# Redesigning a nanobody against a ribosomal protein L7/L12 domain

Our target is a bacterial ribosomal protein L7/L12 C-terminal domain-containing protein.

Target sequence: MMVQEEERYRVIFLGPAAKDFGLVDKLVRNLQIYFRLSAQNVTKMMRLAPITVKNGINLKEAQRYKTVLEEIGAKVKIEPIDGTGAQQEPSNMSEDFSGKGKVRG

Starting nanobody, numbered sequentially along the chain: EVQLVESGGGLVQAGGSLRLFCAASGFTFSSFAMAWLRQAPGKRREWVALIGIGGRTHYADSVKDRFTISRDNAKNTVSLQMNSLKPEDTAIYFCARLEFLTPSLWGQGTQVTVSS

Folding the sequences together gives this model.
Amino acid sequence: MMVQEEERYRVIFLGPAAKDFGLVDKLVRNLQIYFRLSAQNVTKMMRLAPITVKNGINLKEAQRYKTVLEEIGAKVKIEPIDGTGAQQEPSNMSEDFSGKGKVRG
Amino acid sequence: EVQLVESGGGLVQAGGSLRLFCAASGFTFSSFAMAWLRQAPGKRREWVALIGIGGRTHYADSVKDRFTISRDNAKNTVSLQMNSLKPEDTAIYFCARLEFLTPSLWGQGTQVTVSS
């Protein structure tokens, strides 16, 4: 069965876009406000980034999430979900996560 | 099709060790944070351990330094090594896939029973 409308995407939160204390603090507050997240959940997001925040949505919606998240100070990536092969060879997507150089656990 | 299947549960004596496994299928495993949660009889389901896409981890205070969450993206598995087990660790353990660090997919659970 083919992908329904077109490609499906996921949105990945990579952490704060800037290291400035004030900007990070605003991001923490705005994540709670805009996405109705608890302070505990936002703290975990900041600690555990990168994390997927949305999965299985179309590109228009993924871009909408990316725009909102970037406006509040997040660094974000959109990646196509798997083996559709629709537009882009996904071989290069994983380097944006530095998945190959994974955070030392 | 899209599923998580836990295994490795069983009966173990206090002070013993056990390793749980969670096999993922039907989705791009390497793109999700994963977690173990547990539910003891009569209690709420509680977080045990989380692991992010990049391998960073977070543990509940009650299991910190005794449990280790890990992932193998090549095998699409997440594991929980449980050492120095206590009767209080008796529970059904669930593997979960996370979106916004909230469970979006659950396994059926595996029972861990720690006898004194």

Every structure and every effect on binding here comes from computational prediction, not from a laboratory test.

## Step 1

The Gly54Pro + Gly55Pro + Arg56Leu + Thr57Leu change seems to hurt predicted binding badly. Of these CDR2 residues, only Arg56 rests firmly on the target, at Leu48, and afterwards the binder cannot be placed reliably. Two rigid prolines may distort the loop, though we cannot separate four substitutions. We keep the starting design.

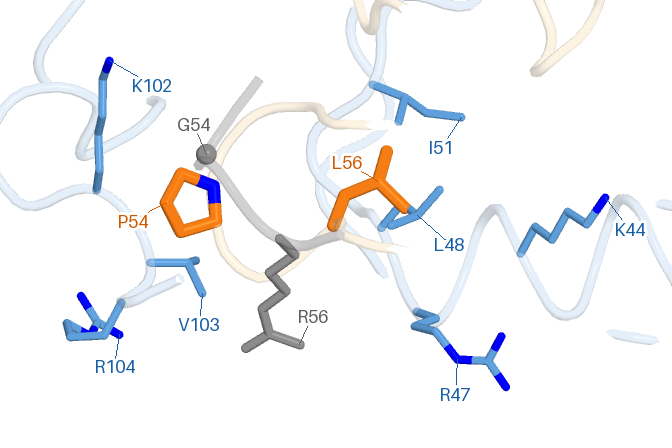
Arg56Leu and Gly54Pro overlaid on the earlier pose, with old side chains gray, new ones orange, and target residues, including Lys44, Arg47 and Leu48, blue. Each close-up shows one of several predicted models, with close polar atoms joined by dashes; the description keeps to bonds found in a majority of the models.

## Step 2

Given Gly55Arg, the binder is predicted to bind about as before. Neither residue makes a lasting contact. The pose shifts and binder Ile53 loses its backbone hydrogen bond to target Pro50, apparently at little cost. We leave the arginine behind.

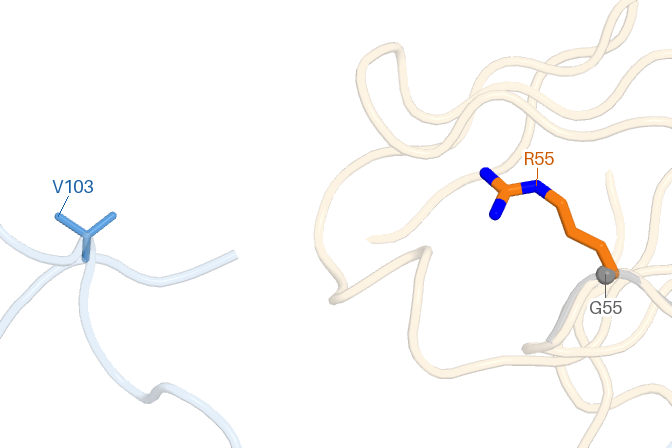
Gly55Arg with target Val103.

## Step 3

For Gly52Leu, the direction of predicted binding is sharply downward. The glycine just grazes target Leu48 and Pro50, and with leucine no dependable complex emerges. There is probably no room for a bulky side chain here, and glycine stays.

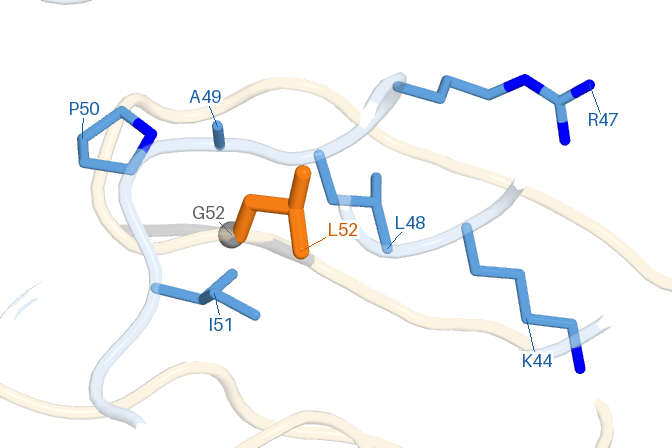
Gly52Leu overlaid on the earlier pose, with target Leu48, Ala49 and Pro50.

## Step 4

With Leu50Ser + Gly54Glu + Leu98Ile + Phe100Leu in place, modelled binding falls steeply. Beforehand, binder Leu50 lies against target Leu48, and binder Phe100 against target Phe35, Leu37, Met45 and Val53. Losing hydrophobic contact could matter, but the variant's placement is too uncertain to tell. We discard it.

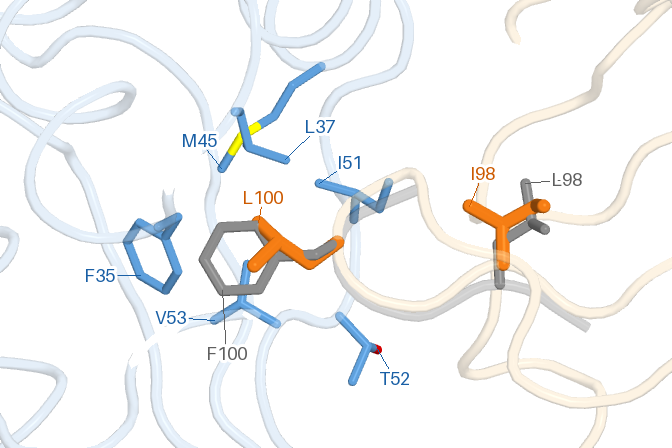
Phe100Leu and Leu98Ile with target Phe35, Leu37, Met45 and Thr52.

## Step 5

With Phe32Leu + Leu50Phe + Gly54Ala + Phe100Met, the computed affinity for the target drops a long way. Positions 50, 54 and 100 change again, along with binder Phe32, which leans on target Thr52 and Asn55. We get no trustworthy new contacts and can blame no single substitution. The running best is unchanged.

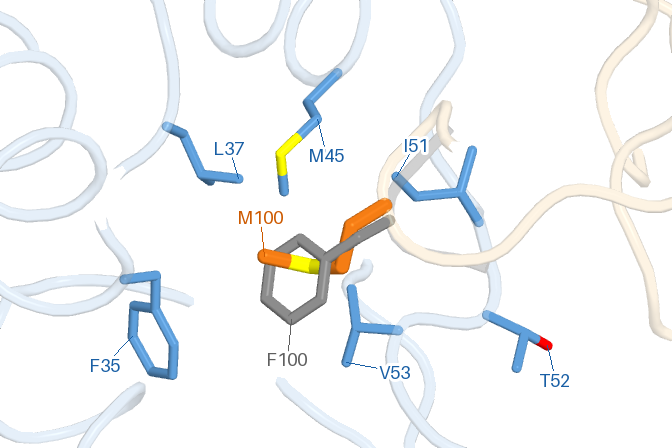
Phe100Met overlaid on the earlier pose, with target Phe35, Leu37, Met45 and Val53.

## Step 6

In this binder, Ser31Asp + Leu50Asp + Ile53Phe + Arg56Met greatly reduces predicted binding. The original residues touch target Arg10, Leu48 and the stretch from Pro50 to Thr52, while the variant finds no convincing position. A charge beside the target's oily Leu48 is one possible cause. We keep none of it.

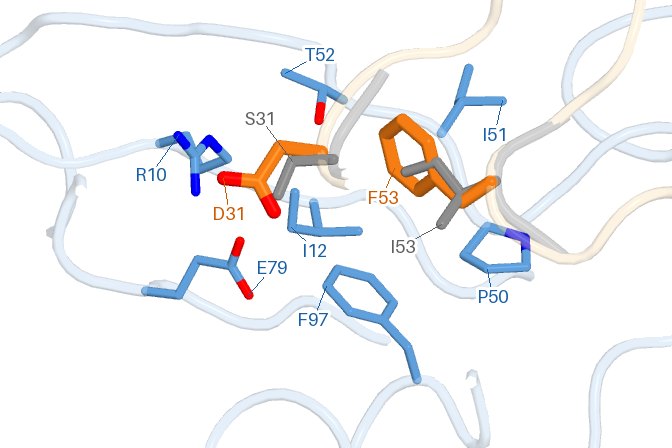
Ile53Phe and Ser31Asp overlaid on the earlier pose, with target Arg10, Pro50, Ile51 and Thr52.

## Step 7

The Ser31Arg change seems to help predicted binding. Like serine, this CDR1 arginine lies against target Arg10 and hydrogen-bonds through its backbone to target Thr52, but it adds a salt bridge to target Glu79. That pairing plausibly outweighs repulsion from the target's nearby Arg10 and Lys77.

The pose shifts too, costing binder Ile53 its backbone bond to target Pro50, and binder His58 its contact with target Leu48. This variant becomes the running best.

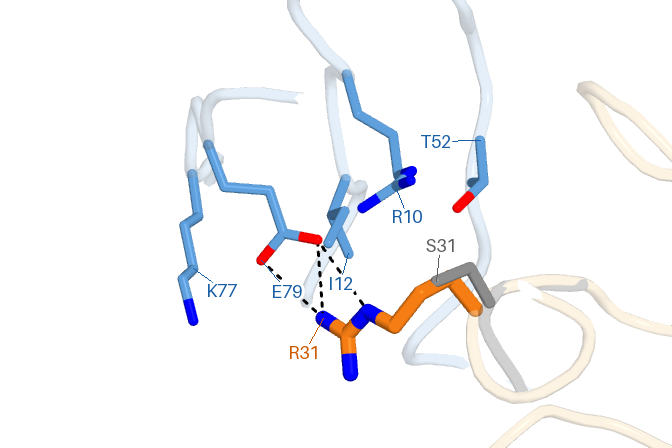
Ser31Arg with target Arg10, Thr52, Lys77 and Glu79.

## Step 8

Carrying His58Leu, the binder is expected to bind about as readily as the running best. Histidine touches target Lys44, while leucine, in a shifted pose, also reaches Arg47 and Leu48 along that helix. Notice that extra contact need not bring an advantage. We stay with histidine.

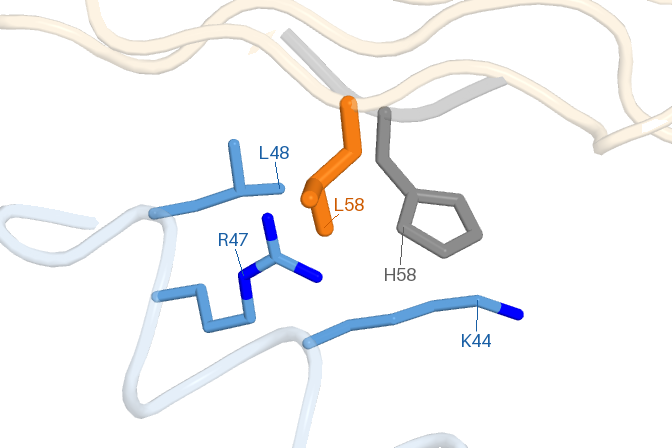
His58Leu with target Lys44, Arg47 and Leu48.

## Step 9

For Phe27Met + Arg31Glu + Leu50Ser + Phe100Ile, predicted binding heads steeply downward. No reliable complex remains to inspect. Glutamate would be expected to repel target Glu79, the arginine's partner, but two hydrophobic contact residues change as well, so the cause stays open. We drop the set.

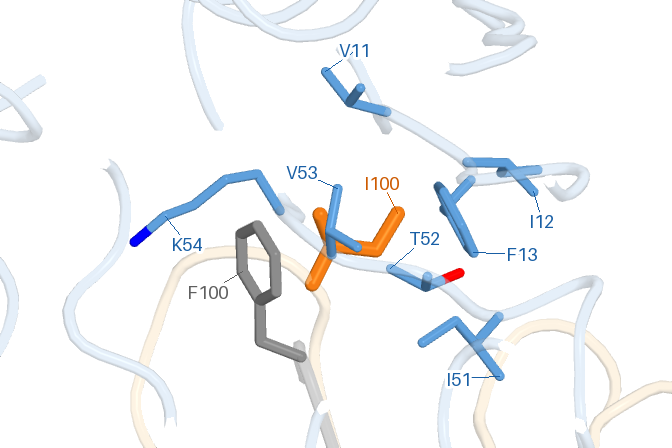
Phe100Ile overlaid on the earlier pose, with target Ile51, Thr52, Val53 and Lys54.

## Step 10

With Phe32Asn in place, computed binding falls sharply. The ring's packing against target Thr52 and Asn55 gives way to a hydrogen bond with Asn55, and new contacts at binder positions 28, 33 and 53 do not compensate. We can infer that nonpolar bulk suits this spot better than a small polar group. Asparagine is rejected.

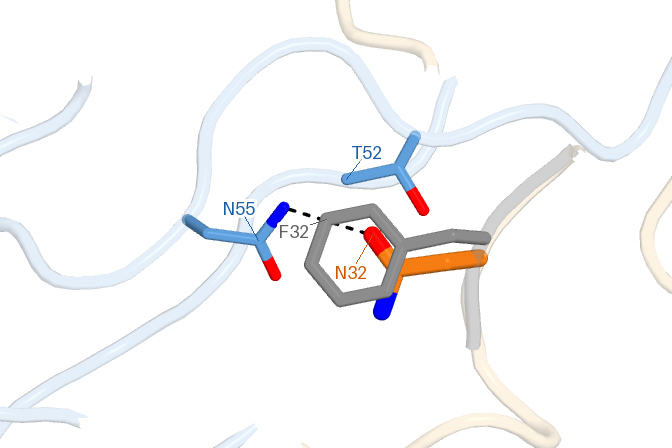
Phe32Asn with target Thr52 and Asn55.

## Step 11

With Thr57Ser, the predicted affinity stays roughly where it was. The pose moves, but both side chains only brush target Arg47 and Leu48, so the missing methyl group probably contributes little. The running best stands.

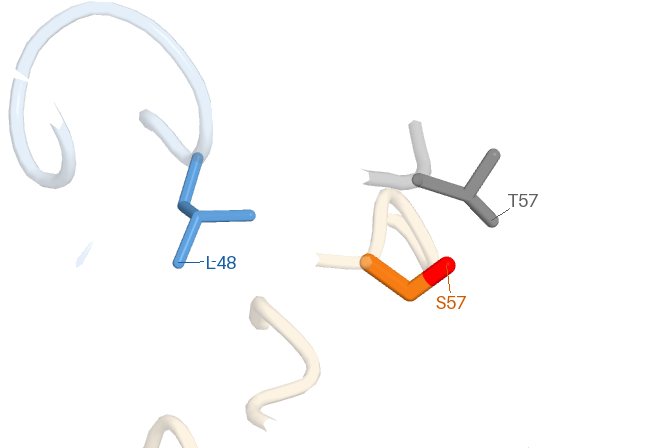
Thr57Ser with target Leu48.

## Step 12

In this binder, Phe32His + Thr57Gly + Arg97Lys + Leu101Ala severely reduces modelled binding. Binder Leu101 sits among target Lys44, Met45, Leu48 and Ile51, a space alanine could hardly fill, and position 32 again turns more polar. Both are only suspects, since the variant has no credible placement. We set it aside.

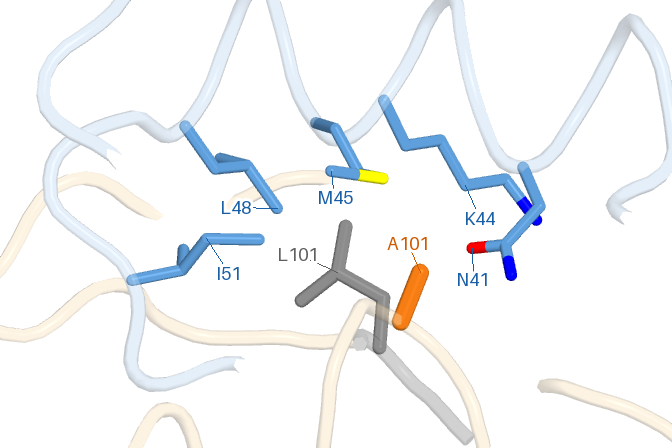
Leu101Ala overlaid on the earlier pose, with target Lys44, Met45, Leu48 and Ile51.

## Step 13

The Phe32Leu + Gly54Thr + His58Leu + Leu101Ile change seems to help, according to the prediction. On the binder, Leu32 preserves the packing against target Thr52 and Asn55, Thr54 gains target Pro50, and Leu58 extends from target Lys44 to Arg47 and Leu48. Binder Ile101 keeps target Lys44 and Leu48 but trades Met45 and Ile51 for Asn41.

As the pose shifts, binder Trp47 and Leu50 meet target Lys44, and binder Arg56 hydrogen-bonds to the backbone of target Ala49. Binder Arg31 is no longer close to target Lys77, and binder Ile53 leaves target Ile51. Broader coverage of the helix and less repulsion may explain the gain, but no substitution earns individual credit, and His58Leu alone is neutral. All four join Arg31 in the running best.

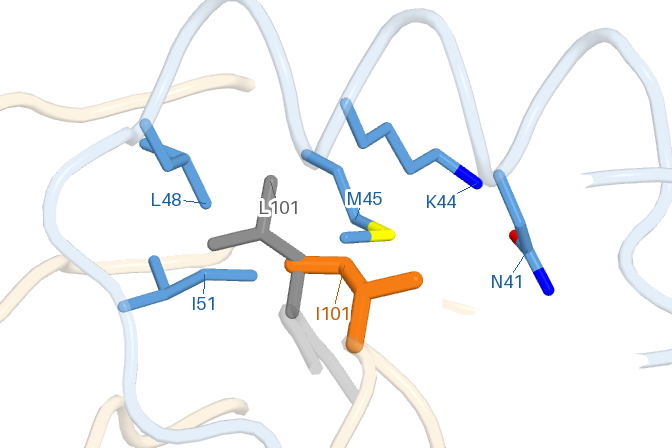
Leu101Ile with target Asn41, Lys44, Met45, Leu48 and Ile51.

## Step 14

Given Ile53Leu + Thr57Ala + Phe100Met + Ile101Leu, the binder is predicted to bind less readily. Its Leu53 gains target Ile12, Ile51 and a backbone bond to Pro50, and its Leu101 swaps target Asn41 for Met45 and Ile51. Methionine, however, misses the ring's contacts with target Lys54 and Tyr65.

The shifted binder also loses hydrogen bonds from Thr28 to target Arg10 and from Arg56 to target Ala49. The losses may together outweigh the gains, and we decline the set.

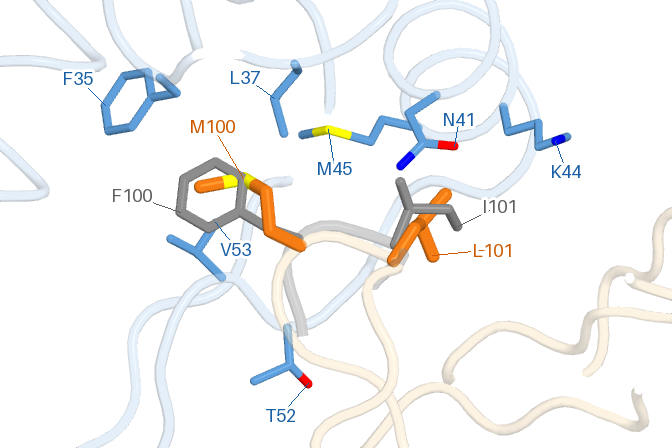
Phe100Met and Ile101Leu with target Phe35, Leu37, Lys44 and Met45.

## Step 15

For Phe100Ala, predicted binding shows no clear movement either way. Alanine keeps the backbone bond to target Thr52 and the contact with Val53, but gives up Phe35, Leu37, Met45, Lys54 and Tyr65. In the adjusted pose, binder Ala33 meets target Ile51 and binder Thr28 loses its hydrogen bond. The contacts do not explain why removing the ring costs so little. We retain phenylalanine.

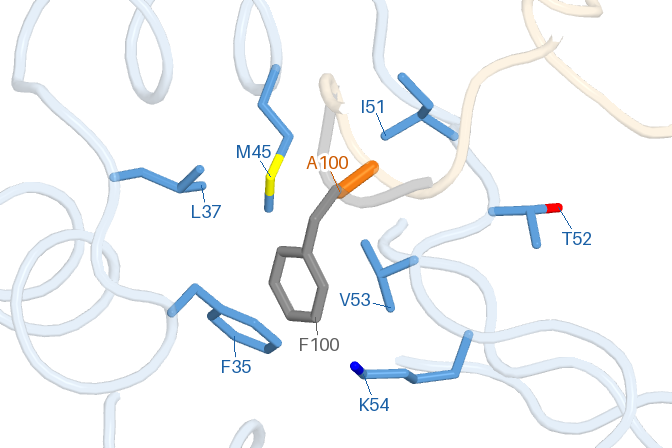
Phe100Ala with target Phe35, Leu37, Met45, Thr52 and Val53.

## Step 16

With Thr28Ser in place, predicted binding falls. Threonine hydrogen-bonds to target Arg10, whereas serine holds no stable contact. That bond also disappears harmlessly in the previous step, so it is unlikely to be the whole story. Here the shifted pose also breaks the bond from binder Glu99 to the backbone of target Asn55, which may matter more. Threonine stays.

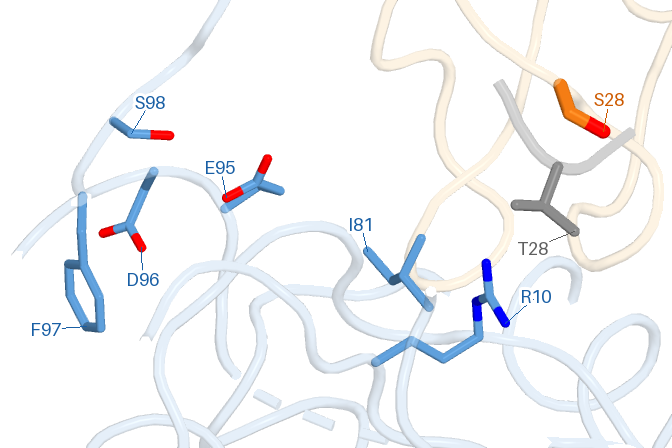
Thr28Ser with target residues including Arg10 and Ile81.

## What this target wants from a binder

Our overall best comes from step 13 and carries Ser31Arg + Phe32Leu + Gly54Thr + His58Leu + Leu101Ile. It is predicted to bind far better than the start, with moderate confidence in its interface.

Final sequence: EVQLVESGGGLVQAGGSLRLFCAASGFTFSRLAMAWLRQAPGKRREWVALIGITGRTLYADSVKDRFTISRDNAKNTVSLQMNSLKPEDTAIYFCARLEFITPSLWGQGTQVTVSS

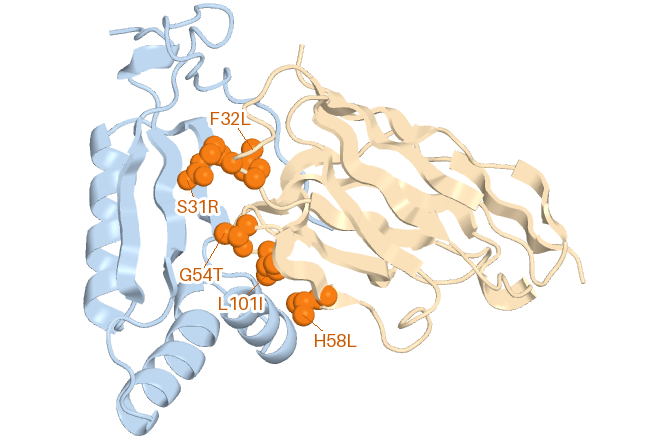
The whole final complex, with the target pale blue, the binder pale orange, and side chains that differ from the start as orange spheres.

In CDR1, the predictions favor threonine at 28, arginine at 31 to reach target Glu79, and a sizeable nonpolar residue at 32 against target Thr52 and Asn55. Around target Lys44 and Leu48, the favored design has hydrophobic side chains at binder positions 50, 58 and 101, with its Thr54 on target Pro50, though that evidence comes from combined substitutions.

In CDR3, it holds the target backbone at Asn55 and Thr52 through binder positions 99 and 100. Phenylalanine at 100 covers a hydrophobic patch, yet alanine does about as well, so the backbone bond may count for more than the ring.

As for what to avoid, the predictions speak directly against leucine in place of the binder's Gly52, asparagine at 32 and serine at 28. Less certainly, they discourage prolines in CDR2, acidic residues at 31, polar residues at 50 and a small side chain at 101.